# Antibody Fv design against a Burkholderiales surface-adhesin protein E-like domain-containing protein

Target sequence: MTQKIKTLLASAGLFGTLLAAAPVHAENWQSLGGSDQSELLIDTDSIVESGGIREAWSLWNFKEARENKGDTGFPTLKSYKDLHQYNCKAGSMKLVREIIYADSDGKGDKRDHSDALKGMEFSKPKPVSVGEAMLQAVCGFELKK

Starting Fv, with heavy (HC) and light (LC) chains each numbered sequentially: VH: QVQLQESGPGLVKPSETLSLTCTVSGFSVSSRNSHWVRQAPGKGLEWLGVIITLGGKVYNTPFTSRLTISVDTSKNQFSLKLSSVTAADTAVYYCARGNNKYLDHWGQGTLVTVSS VL: EIVLTQSPDFQSVTPKEKVTITCRASQSDDYSVHWYQQKPDQSPKLLIKHTSTLESGIPSRFSGSGSGTDFTLTINSLEAEDAATYYCQQSYFAYWTFGQGTKLEIK

Folding the sequences together gives this model.
């Protein structure tokens, strides 16, 4: 279900205990490339803007399972999703949520690591970095009204 | 058959904007990543930037303040604008298509001279 | 920040010789290299993708190999039409870089 319609006011498929007017979003993954062993994707349908700040989900996919250090109950992962906020005017970004997954494509058993992200601040990514590529891709994306 | 063809002025004055269009045929511009690459006379290839199939844009770092790449799907075209040009921007400009790894088709290239 | 350094910059070669061109990446990674051929006054043409896979229509005298930081383009039994400049290339999360080029001329 790919949908660019962002006018739905309630979501039956979302986990929100929350707020009226949340749009129903469908995933639409744009690859930014990667190595032979990993790929980074941006969910272009998740891009929203409020108060001069954009948010977007990204997905890291790994060809091989990777060690999840220090967590014997969740020892390996093959993908994770990150939610970043982007201040496009300042050219800065911060990680606000992260969910790890046992299988590729954001599937399988999962664990939310977002509590460790309290206190993160916006920072400007280094030139020619993964962060700069994400910032360019998200901030340069043309949103439909 | 896949073709890409650059068009635009071959002479641009310093401080003005270089503007080129790539017209593609044999595929939809929206189905592949669209790149601009240039080559100064006697020099190697320099990647300028890409517009990716779903609309994301990534520019080579020296060009982020001067470069705009855009797509017109109705005309099956993508374009380049490079502002504030100098003699250092004199080059053959190529449009190319690809995926996230390599460029499989290139245009013929067009020489743009920035005369001081 | 990936820099691709080719060697040699220039080589004068005899037909039928085996020619080897190298490409060295500044960082060790899991990235493939891709090779392009540019004949005089022509646009570049994709020659080898994913380090070792020949593009359709490319003669079998061309081959590629390598891993880590060191990659090689080989031309077995060079032909006169192979006189060209050769470029290696990598992509790094939508950023693209080319080597400086290796020019081959026929003696």
């Amino acid at each position: 279900m790919t949908q660019k319609i962002k006018t739905l006011l309630a979501s039956a498929g979302l986990f929100g205990t929350l707020l009226a007017a949340a749009p129903v979003h469908a995933e639409n993954w744009q690859s930014l490339g990667g190595s032979d062993q990993s790929e980074l994707l941006i969910d272009t349908d998740s891009i929203v803007e409020s108060g001069g700040i954009r948010e977007a989900w990204s997905l890291w996919n790994f060809k091989e399972a990777r060690e999840n250090k220090g967590d014997t109950g969740f020892p390996t992962l093959k993908s994770y999703k990150d939610l970043h906020q982007y201040n496009c005017k300042a050219g800065s970004m911060k990680l606000v949520r992260e969910i790890i997954y046992a299988d590729s494509d954001g599937k399988g058993d999962k664990r939310d690591h977002s509590d460790a992200l309290k206190g993160m601040e916006f920072s400007k990514p280094k030139p020619v970095s993964v962060g700069e590529a994400m910032l360019q891709a998200v901030c340069g994306f043309e949103l439909k009204k | 058959q896949v073709q890409l063809q650059e068009s635009g002025p071959g002479l641009v004055k310093p401080s003005e904007t270089l503007s080129l269009t790539c017209t593609v045929s044999g595929f939809s511009v929206s189905s592949r990543n669209s790149h601009w690459v240039r080559q100064a006379p006697g020099k190697g290839l320099e990647w300028l930037g890409v517009i990716i199939t779903l609309g994301g844009k990534v520019y080579n770092t020296p060009f982020t303040s001067r470069l705009t790449i855009s797509v017109d799907t109705s005309k099956n075209q993508f374009s380049l604008k490079l502002s504030s040009v100098t003699a250092a921007d004199t080059a053959v400009y190529y449009c190319a298509r690809g995926n996230n790894k390599y460029l499989d088709h290139w245009g013929q290239g067009t020489l743009v001279t920035v005369s001081s | 920040e990936i820099v691709l350094t080719q060697s040699p910059d220039f080589q004068s070669v005899t037909p039928k010789e085996k020619v080897t061109i190298t490409c060295r990446a500044s960082q060790s990674d899991d990235y493939s290299v891709h090779w392009y051929q540019q004949k005089p006054d022509q646009s570049p043409k994709l020659l080898i993708k994913h380090t070792s896979t020949l593009e359709s229509g490319i003669p079998s005298r061309f081959s590629g190999s390598g891993s880590g930081t060191d990659f090689t383009l080989t031309i077995n039994s060079l032909e006169a039409e192979d006189a060209a400049t050769y470029y290696c290339q990598q992509s790094y999360f939508a950023y693209w870089t080319f080597g400086q080029g290796t020019k081959l001329e026929i003696k």

All structures, and all gains, losses and ties in binding, were computed rather than measured.

## 1. HC Leu54Ala and LC Tyr31Asn

This mutant had alanine in place of HC Leu54, which touched target Asn28 and Gln30, and asparagine in place of LC Tyr31, which lay against target Gly34 and Ser35. It was predicted to be affinity-preserving, and the starting design remained the parent.

HC Ala54 touched target Gln30 and Thr44, while LC Asn31 kept only Ser35. Three HC backbone hydrogen bonds to target Gln30 disappeared, perhaps partly offset by a new bond from HC Thr53.

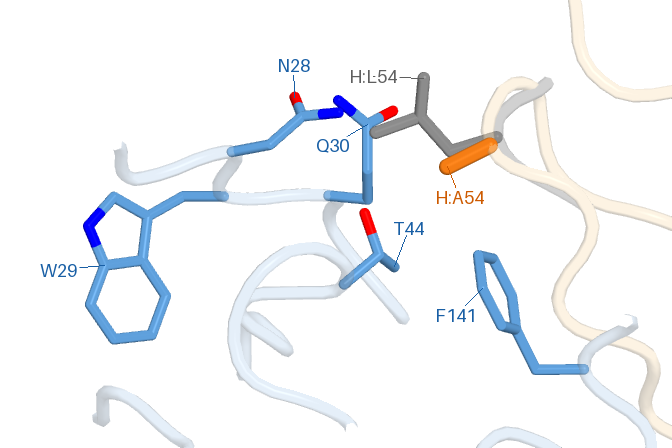
HC Leu54Ala near target Asn28, Gln30 and Thr44, with the old side chain gray, the new one orange and target residues blue. Here and below, any dashes link polar atoms that lie close in one sampled model; some don't hold up in repeat predictions, and the text doesn't count them.

## 2. HC Asn100Trp and LC Tyr31Arg

Tryptophan went in place of HC Asn100, which hydrogen-bonded to target Ser31 and touched Gly33, and arginine in place of LC Tyr31, beside target Gly34 and Ser35. Against the target, the pair made for a much worse predicted binder.

HC Trp100 touched the same residues without the hydrogen bond, and LC Arg31 touched only target Ser35. HC Gly55, Gly56 and Lys101 also lost hydrogen bonds, suggesting that the added bulk or charge disturbed the wider fit.

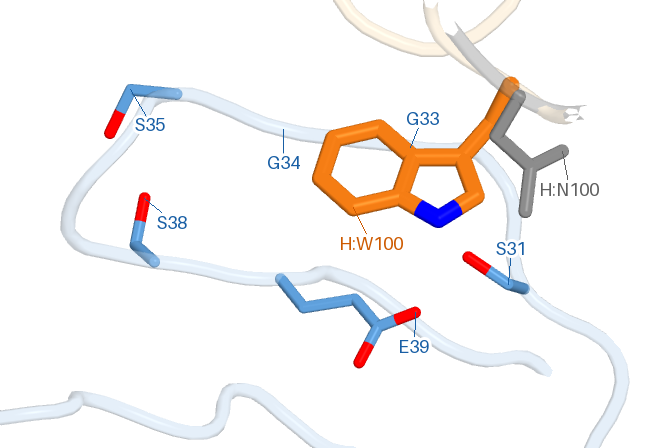
HC Asn100Trp beside target Ser31, Gly33 and Gly34.

## 3. LC Ser91Pro and LC Phe93Val

Proline stood in place of LC Ser91, which grazed target Gly34, and valine in place of LC Phe93, which nestled among target Gly33, Gly34, Leu40, Trp60 and Val130. Computed affinity came back roughly flat, so the parent stayed.

LC Pro91 made no lasting contact, and LC Val93 touched only target Leu32. The contacts did not explain why losing so much packing cost so little.

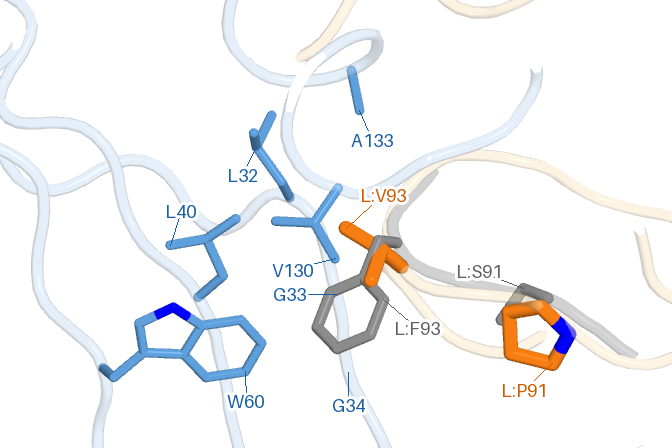
LC Phe93Val and Ser91Pro with target Leu32, Leu40, Trp60 and Val130.

## 4. HC Tyr59His and HC Asn100His

Histidine went in place of both HC Tyr59, whose backbone bonded to target Gln136, and HC Asn100, the partner of target Ser31. Compared with the parent, these mutations were predicted to reduce affinity.

HC His59 kept the backbone bond, while HC His100 touched target Ser31 and Gly33 without bonding. HC Ile52, Leu54 and Gly55 lost interactions with target Gln30, although HC Thr53 gained one. The net loss of hydrogen bonds may have been responsible.

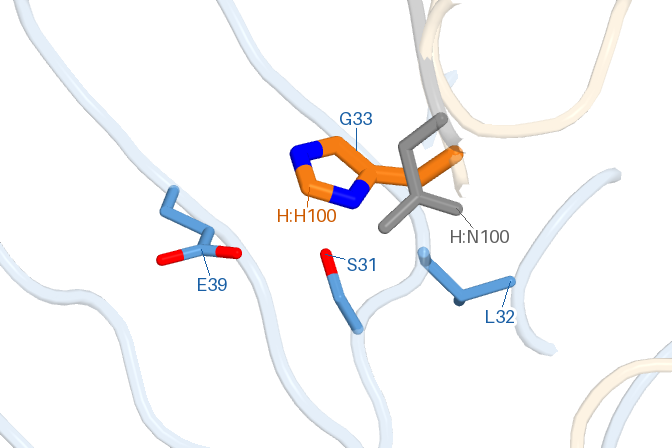
HC Asn100His near target Ser31, Leu32 and Gly33.

## 5. HC Gly55Tyr and LC Tyr95Leu

This mutant had tyrosine in place of HC Gly55, whose backbone bonded to target Gln30, and leucine in place of LC Tyr95, which lay on target Val128, Glu132 and Ala133 and hydrogen-bonded to Glu132 and Gln136. When it was modeled, the complex was strongly destabilized.

No reliable binding pose emerged. Losing either a flexible loop glycine or an aromatic ring against the target helix could have been the cause.

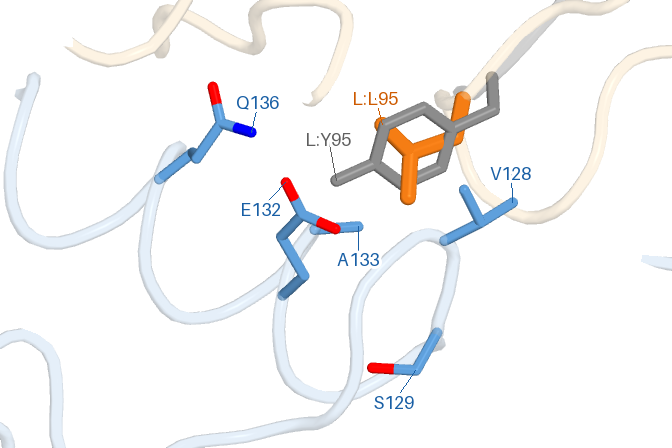
LC Tyr95Leu with target Val128, Glu132, Ala133 and Gln136.

## 6. HC Tyr59Phe and LC Tyr92Gly

Phenylalanine went in place of HC Tyr59, backbone-bonded to target Gln136, and glycine in place of LC Tyr92, which only brushed target Val128 and Val130. The computed binding verdict was strongly unfavorable.

HC Phe59 kept its bond, LC Gly92 formed a backbone bond with target Gly34, and HC Asn100 bonded to target Glu39. HC Leu54 and Gly55 lost their bonds to target Gln30. Possibly LC Tyr92 had supported the shape of CDR-L3, which glycine would loosen.

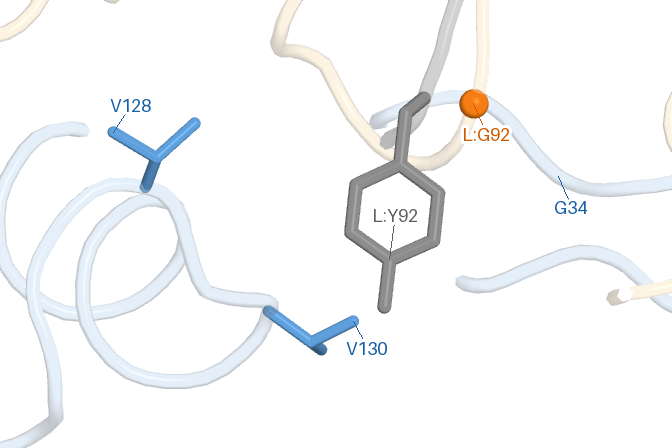
LC Tyr92Gly near target Gly34, Val128 and Val130.

## 7. HC Val58Ile and LC Phe93His

Isoleucine stood in place of HC Val58, which touched target Gln136, and histidine in place of LC Phe93, whose partners included target Leu40, Trp60 and Val130. The prediction classed this mutant as sharply affinity-lowering.

The Fv could not be placed with confidence. A polar histidine probably suited that hydrophobic patch poorly, although the larger side chain at HC 58 could not be ruled out.

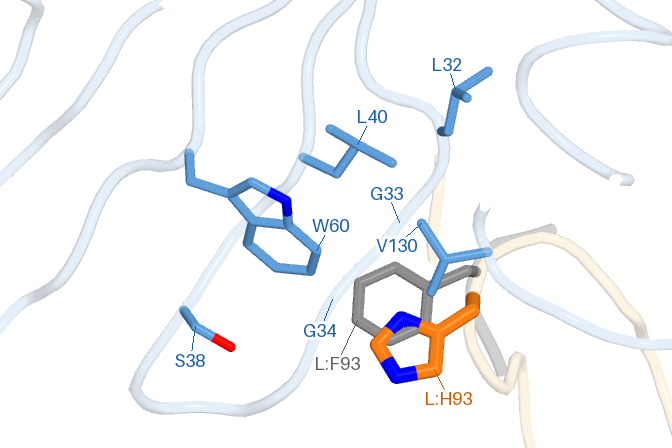
LC Phe93His among target Leu40, Trp60 and Val130.

## 8. HC Lys57Arg and LC Ser91Arg

Arginine went in place of both HC Lys57, which skimmed target Gln136, Ala137 and Gly140, and LC Ser91, which grazed target Gly34. Together they made for a far worse binder in the prediction.

The pose was too uncertain to assign contacts. Replacing a small serine with a long, charged side chain was the more drastic change and may have crowded CDR-L3.

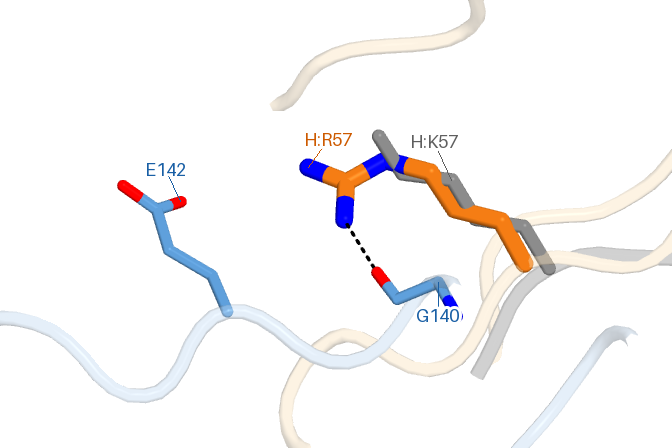
HC Lys57Arg with target Gly140 and Glu142.

## 9. HC Gly56Asn and LC Tyr95Phe

This mutant had asparagine in place of HC Gly56, backbone-bonded to target Gln30, and phenylalanine in place of LC Tyr95, hydrogen-bonded to target Glu132 and Gln136. Computed affinity went down.

HC Asn56 touched target Gln30 and Ala137 and bonded to the latter's backbone, while HC Gly55 lost its bond to Gln30. LC Phe95 kept the ring's packing but neither hydrogen bond. Polar losses at either site could have accounted for the decline.

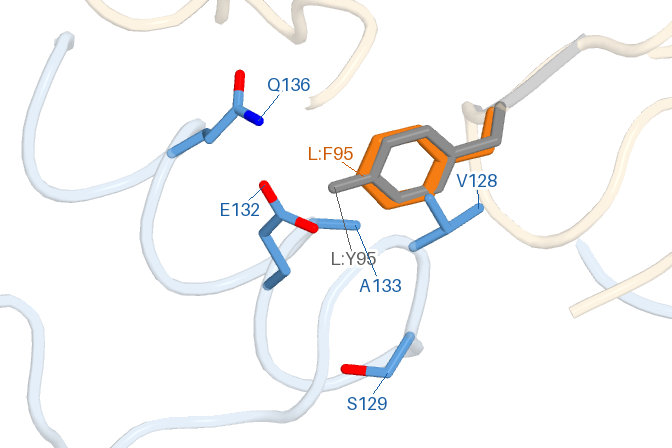
LC Tyr95Phe beside target Glu132, Ala133 and Gln136.

## 10. HC Ile52Tyr and LC Tyr31Thr

Tyrosine went in place of HC Ile52, which touched target Gln30, and threonine in place of LC Tyr31, which lay against target Gly34 and Ser35. Compared with the parent, the mutant was predicted to enhance affinity greatly, and it became the new parent.

HC Tyr52 reached target Leu32 as well as Gln30, whereas LC Thr31 made only glancing contact. Backbone bonds formed from HC Thr53 to target Gln30 and from LC Phe93 to target Gly34, while HC Gly55, Gly56 and Lys101 lost hydrogen bonds. Broader coverage of the target strand plausibly helped, though neither mutation was tested alone.

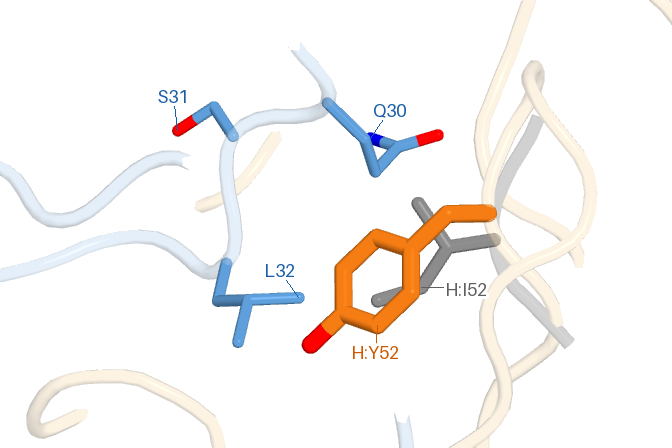
HC Ile52Tyr with target Gln30, Ser31 and Leu32.

## 11. HC Lys57Arg and LC Tyr95Phe

Arginine stood in place of HC Lys57, which now had a backbone bond with target Ala137 and a salt bridge with Glu142. Phenylalanine stood in place of LC Tyr95, which touched target Val128, Ser129 and Ala133 and bonded to the Ala133 backbone. When modeled, the complex was about as stable as before, and the parent was kept.

HC Arg57 retained the salt bridge and bonded to the target Gly140 backbone, and LC Phe95 rested on target Val128, Glu132 and Ala133. Conserving the charge and the ring apparently sufficed.

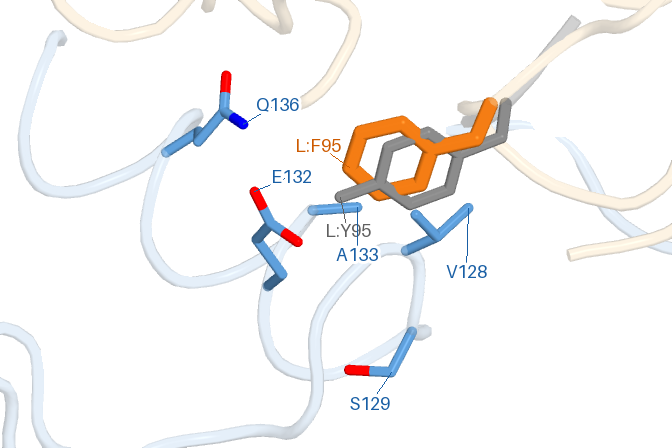
LC Tyr95Phe near target Val128, Ser129 and Ala133.

## 12. HC Tyr52Phe and HC Asn100Ala

Phenylalanine went in place of HC Tyr52, which covered target Gln30 and Leu32, and alanine in place of HC Asn100, which bonded to target Ser31 and touched Gly33. The predicted binding verdict was unfavorable.

HC Phe52 kept both contacts, but HC Ala100 hardly reached the target, and LC Phe93 and Tyr95 lost hydrogen bonds. Either the missing hydroxyl or the missing amide may have mattered.

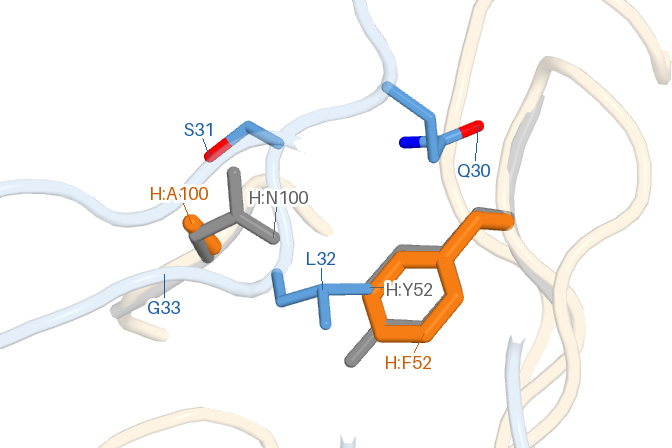
HC Tyr52Phe and Asn100Ala along target Gln30 to Gly33.

## 13. HC Gly56Leu and LC Thr31Tyr

This mutant had leucine in place of HC Gly56, which scarcely met target Ala137 and Phe141, and the original tyrosine in place of LC Thr31, which brushed target Gly34 to Asp36. It was predicted to be affinity-enhancing and became the parent.

HC Leu56 settled against target Gln30, Ile42, Thr44, Ala137 and Phe141. LC Tyr31 touched target Ser35, and HC Lys101 regained its bond to target Gly34. Leucine probably filled a largely hydrophobic space between the target's strands and helix, though the restored tyrosine may also have contributed.

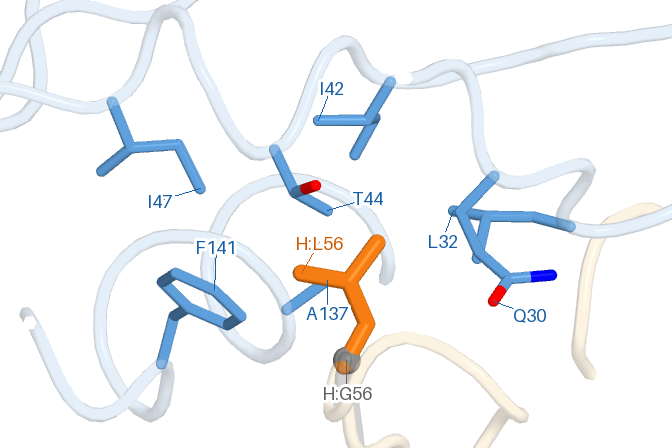
HC Gly56Leu among target Gln30, Ile42, Thr44, Ala137 and Phe141.

## 14. HC Asn100Ser and LC Tyr95Phe

Serine went in place of HC Asn100, still bonded to target Ser31, and phenylalanine in place of LC Tyr95, now bonded to target Glu132 and Ala133. Against the target, this made for an essentially unchanged predicted binder, and the parent stayed.

HC Ser100 only skimmed target Ser31 and Gly33, while LC Phe95 lay on target Val128, Glu132 and Ala133. The hydrogen bonds at both positions therefore seemed dispensable in this parent.

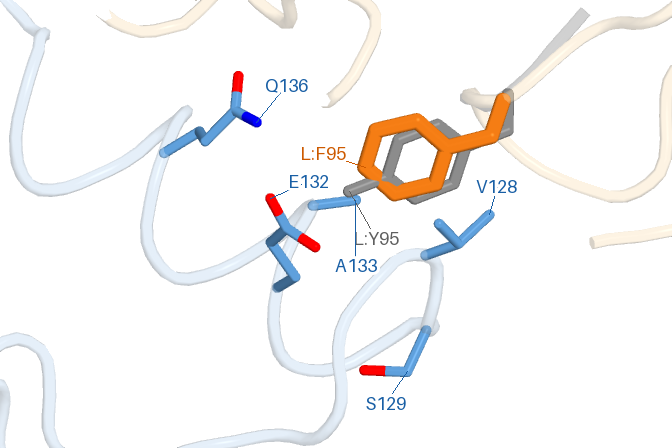
LC Tyr95Phe with target Val128, Glu132 and Ala133.

## 15. HC Tyr52Leu and HC Lys57Asn

Leucine stood in place of HC Tyr52, which covered target Gln30 and Leu32, and asparagine in place of HC Lys57, now bonded to the target Gly140 backbone. Computed affinity fell.

HC Leu52 touched the same residues, and HC Asn57 made a backbone bond with target Ala137 instead. HC Thr61 and LC Glu1 lost contact with target Val128, and LC Ser32 lost its backbone bond to target Asp36. Removing the ring, or the positive charge near target Glu142, may have shifted the fit.

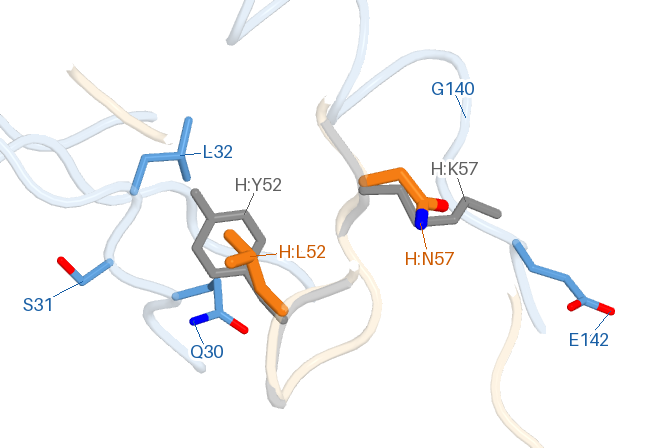
HC Tyr52Leu and Lys57Asn with target Gln30, Leu32, Gly140 and Glu142.

## 16. HC Asn100Glu and LC Phe93Leu

Glutamate went in place of HC Asn100, the partner of target Ser31, and leucine in place of LC Phe93, which touched target Gly34, Leu40, Trp60 and Val130. Compared with the parent, the mutant was predicted to preserve affinity, and it was not carried forward.

HC Glu100 lay along target Ser31 to Gly33, and LC Leu93 still reached target Trp60 and Val130. A smaller hydrophobic side chain appeared adequate there.

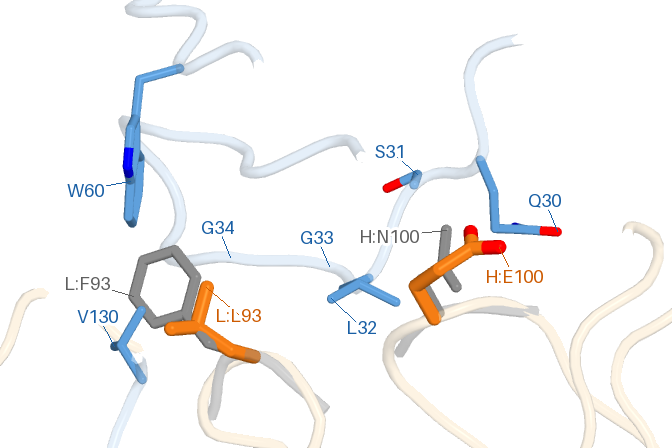
LC Phe93Leu and HC Asn100Glu with target Ser31, Gly33, Trp60 and Val130.

## The final design and what the target favored

Mutant 13 was the best overall, with a confidently modeled interface and far better predicted binding than the start. It differed only by tyrosine in place of HC Ile52 and leucine in place of HC Gly56.

Final sequence: VH: QVQLQESGPGLVKPSETLSLTCTVSGFSVSSRNSHWVRQAPGKGLEWLGVIYTLGLKVYNTPFTSRLTISVDTSKNQFSLKLSSVTAADTAVYYCARGNNKYLDHWGQGTLVTVSS VL: EIVLTQSPDFQSVTPKEKVTITCRASQSDDYSVHWYQQKPDQSPKLLIKHTSTLESGIPSRFSGSGSGTDFTLTINSLEAEDAATYYCQQSYFAYWTFGQGTKLEIK

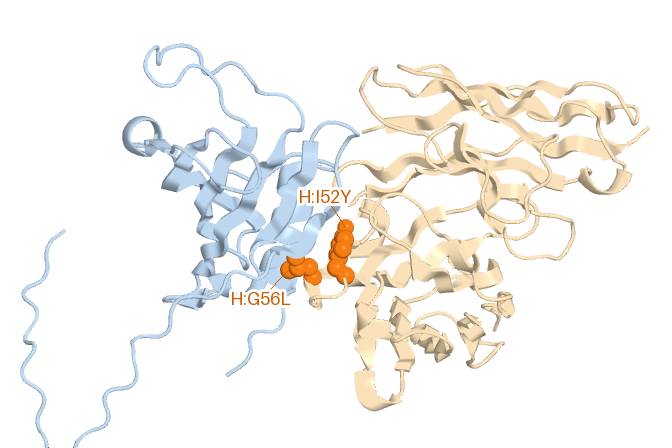
The final complex, with the target pale blue, the binder pale orange and side chains that differ from the start as orange spheres.

The predictions favored fuller packing by CDR-H2, with tyrosine at HC 52 across target Gln30 and Leu32, and leucine at HC 56 against target Ile42, Ala137 and Phe141. In CDR-L3, they favored a hydrophobic residue at LC 93, near target Trp60 and Val130, and an aromatic ring at LC 95 against the helix, its hydroxyl optional once HC Tyr52 was present. Backbone hydrogen bonds to target Gln30, Leu32, Asp36 and Gln136 framed this packing, and HC 100 accepted asparagine, serine or glutamate.

The changes to avoid were less certain, because every mutation had a partner. The main suspects were rings or alanine at HC 100, tyrosine at HC 55, replacement of HC Tyr52, arginine at LC 31 or 91, glycine at LC 92, histidine at LC 93 and leucine at LC 95.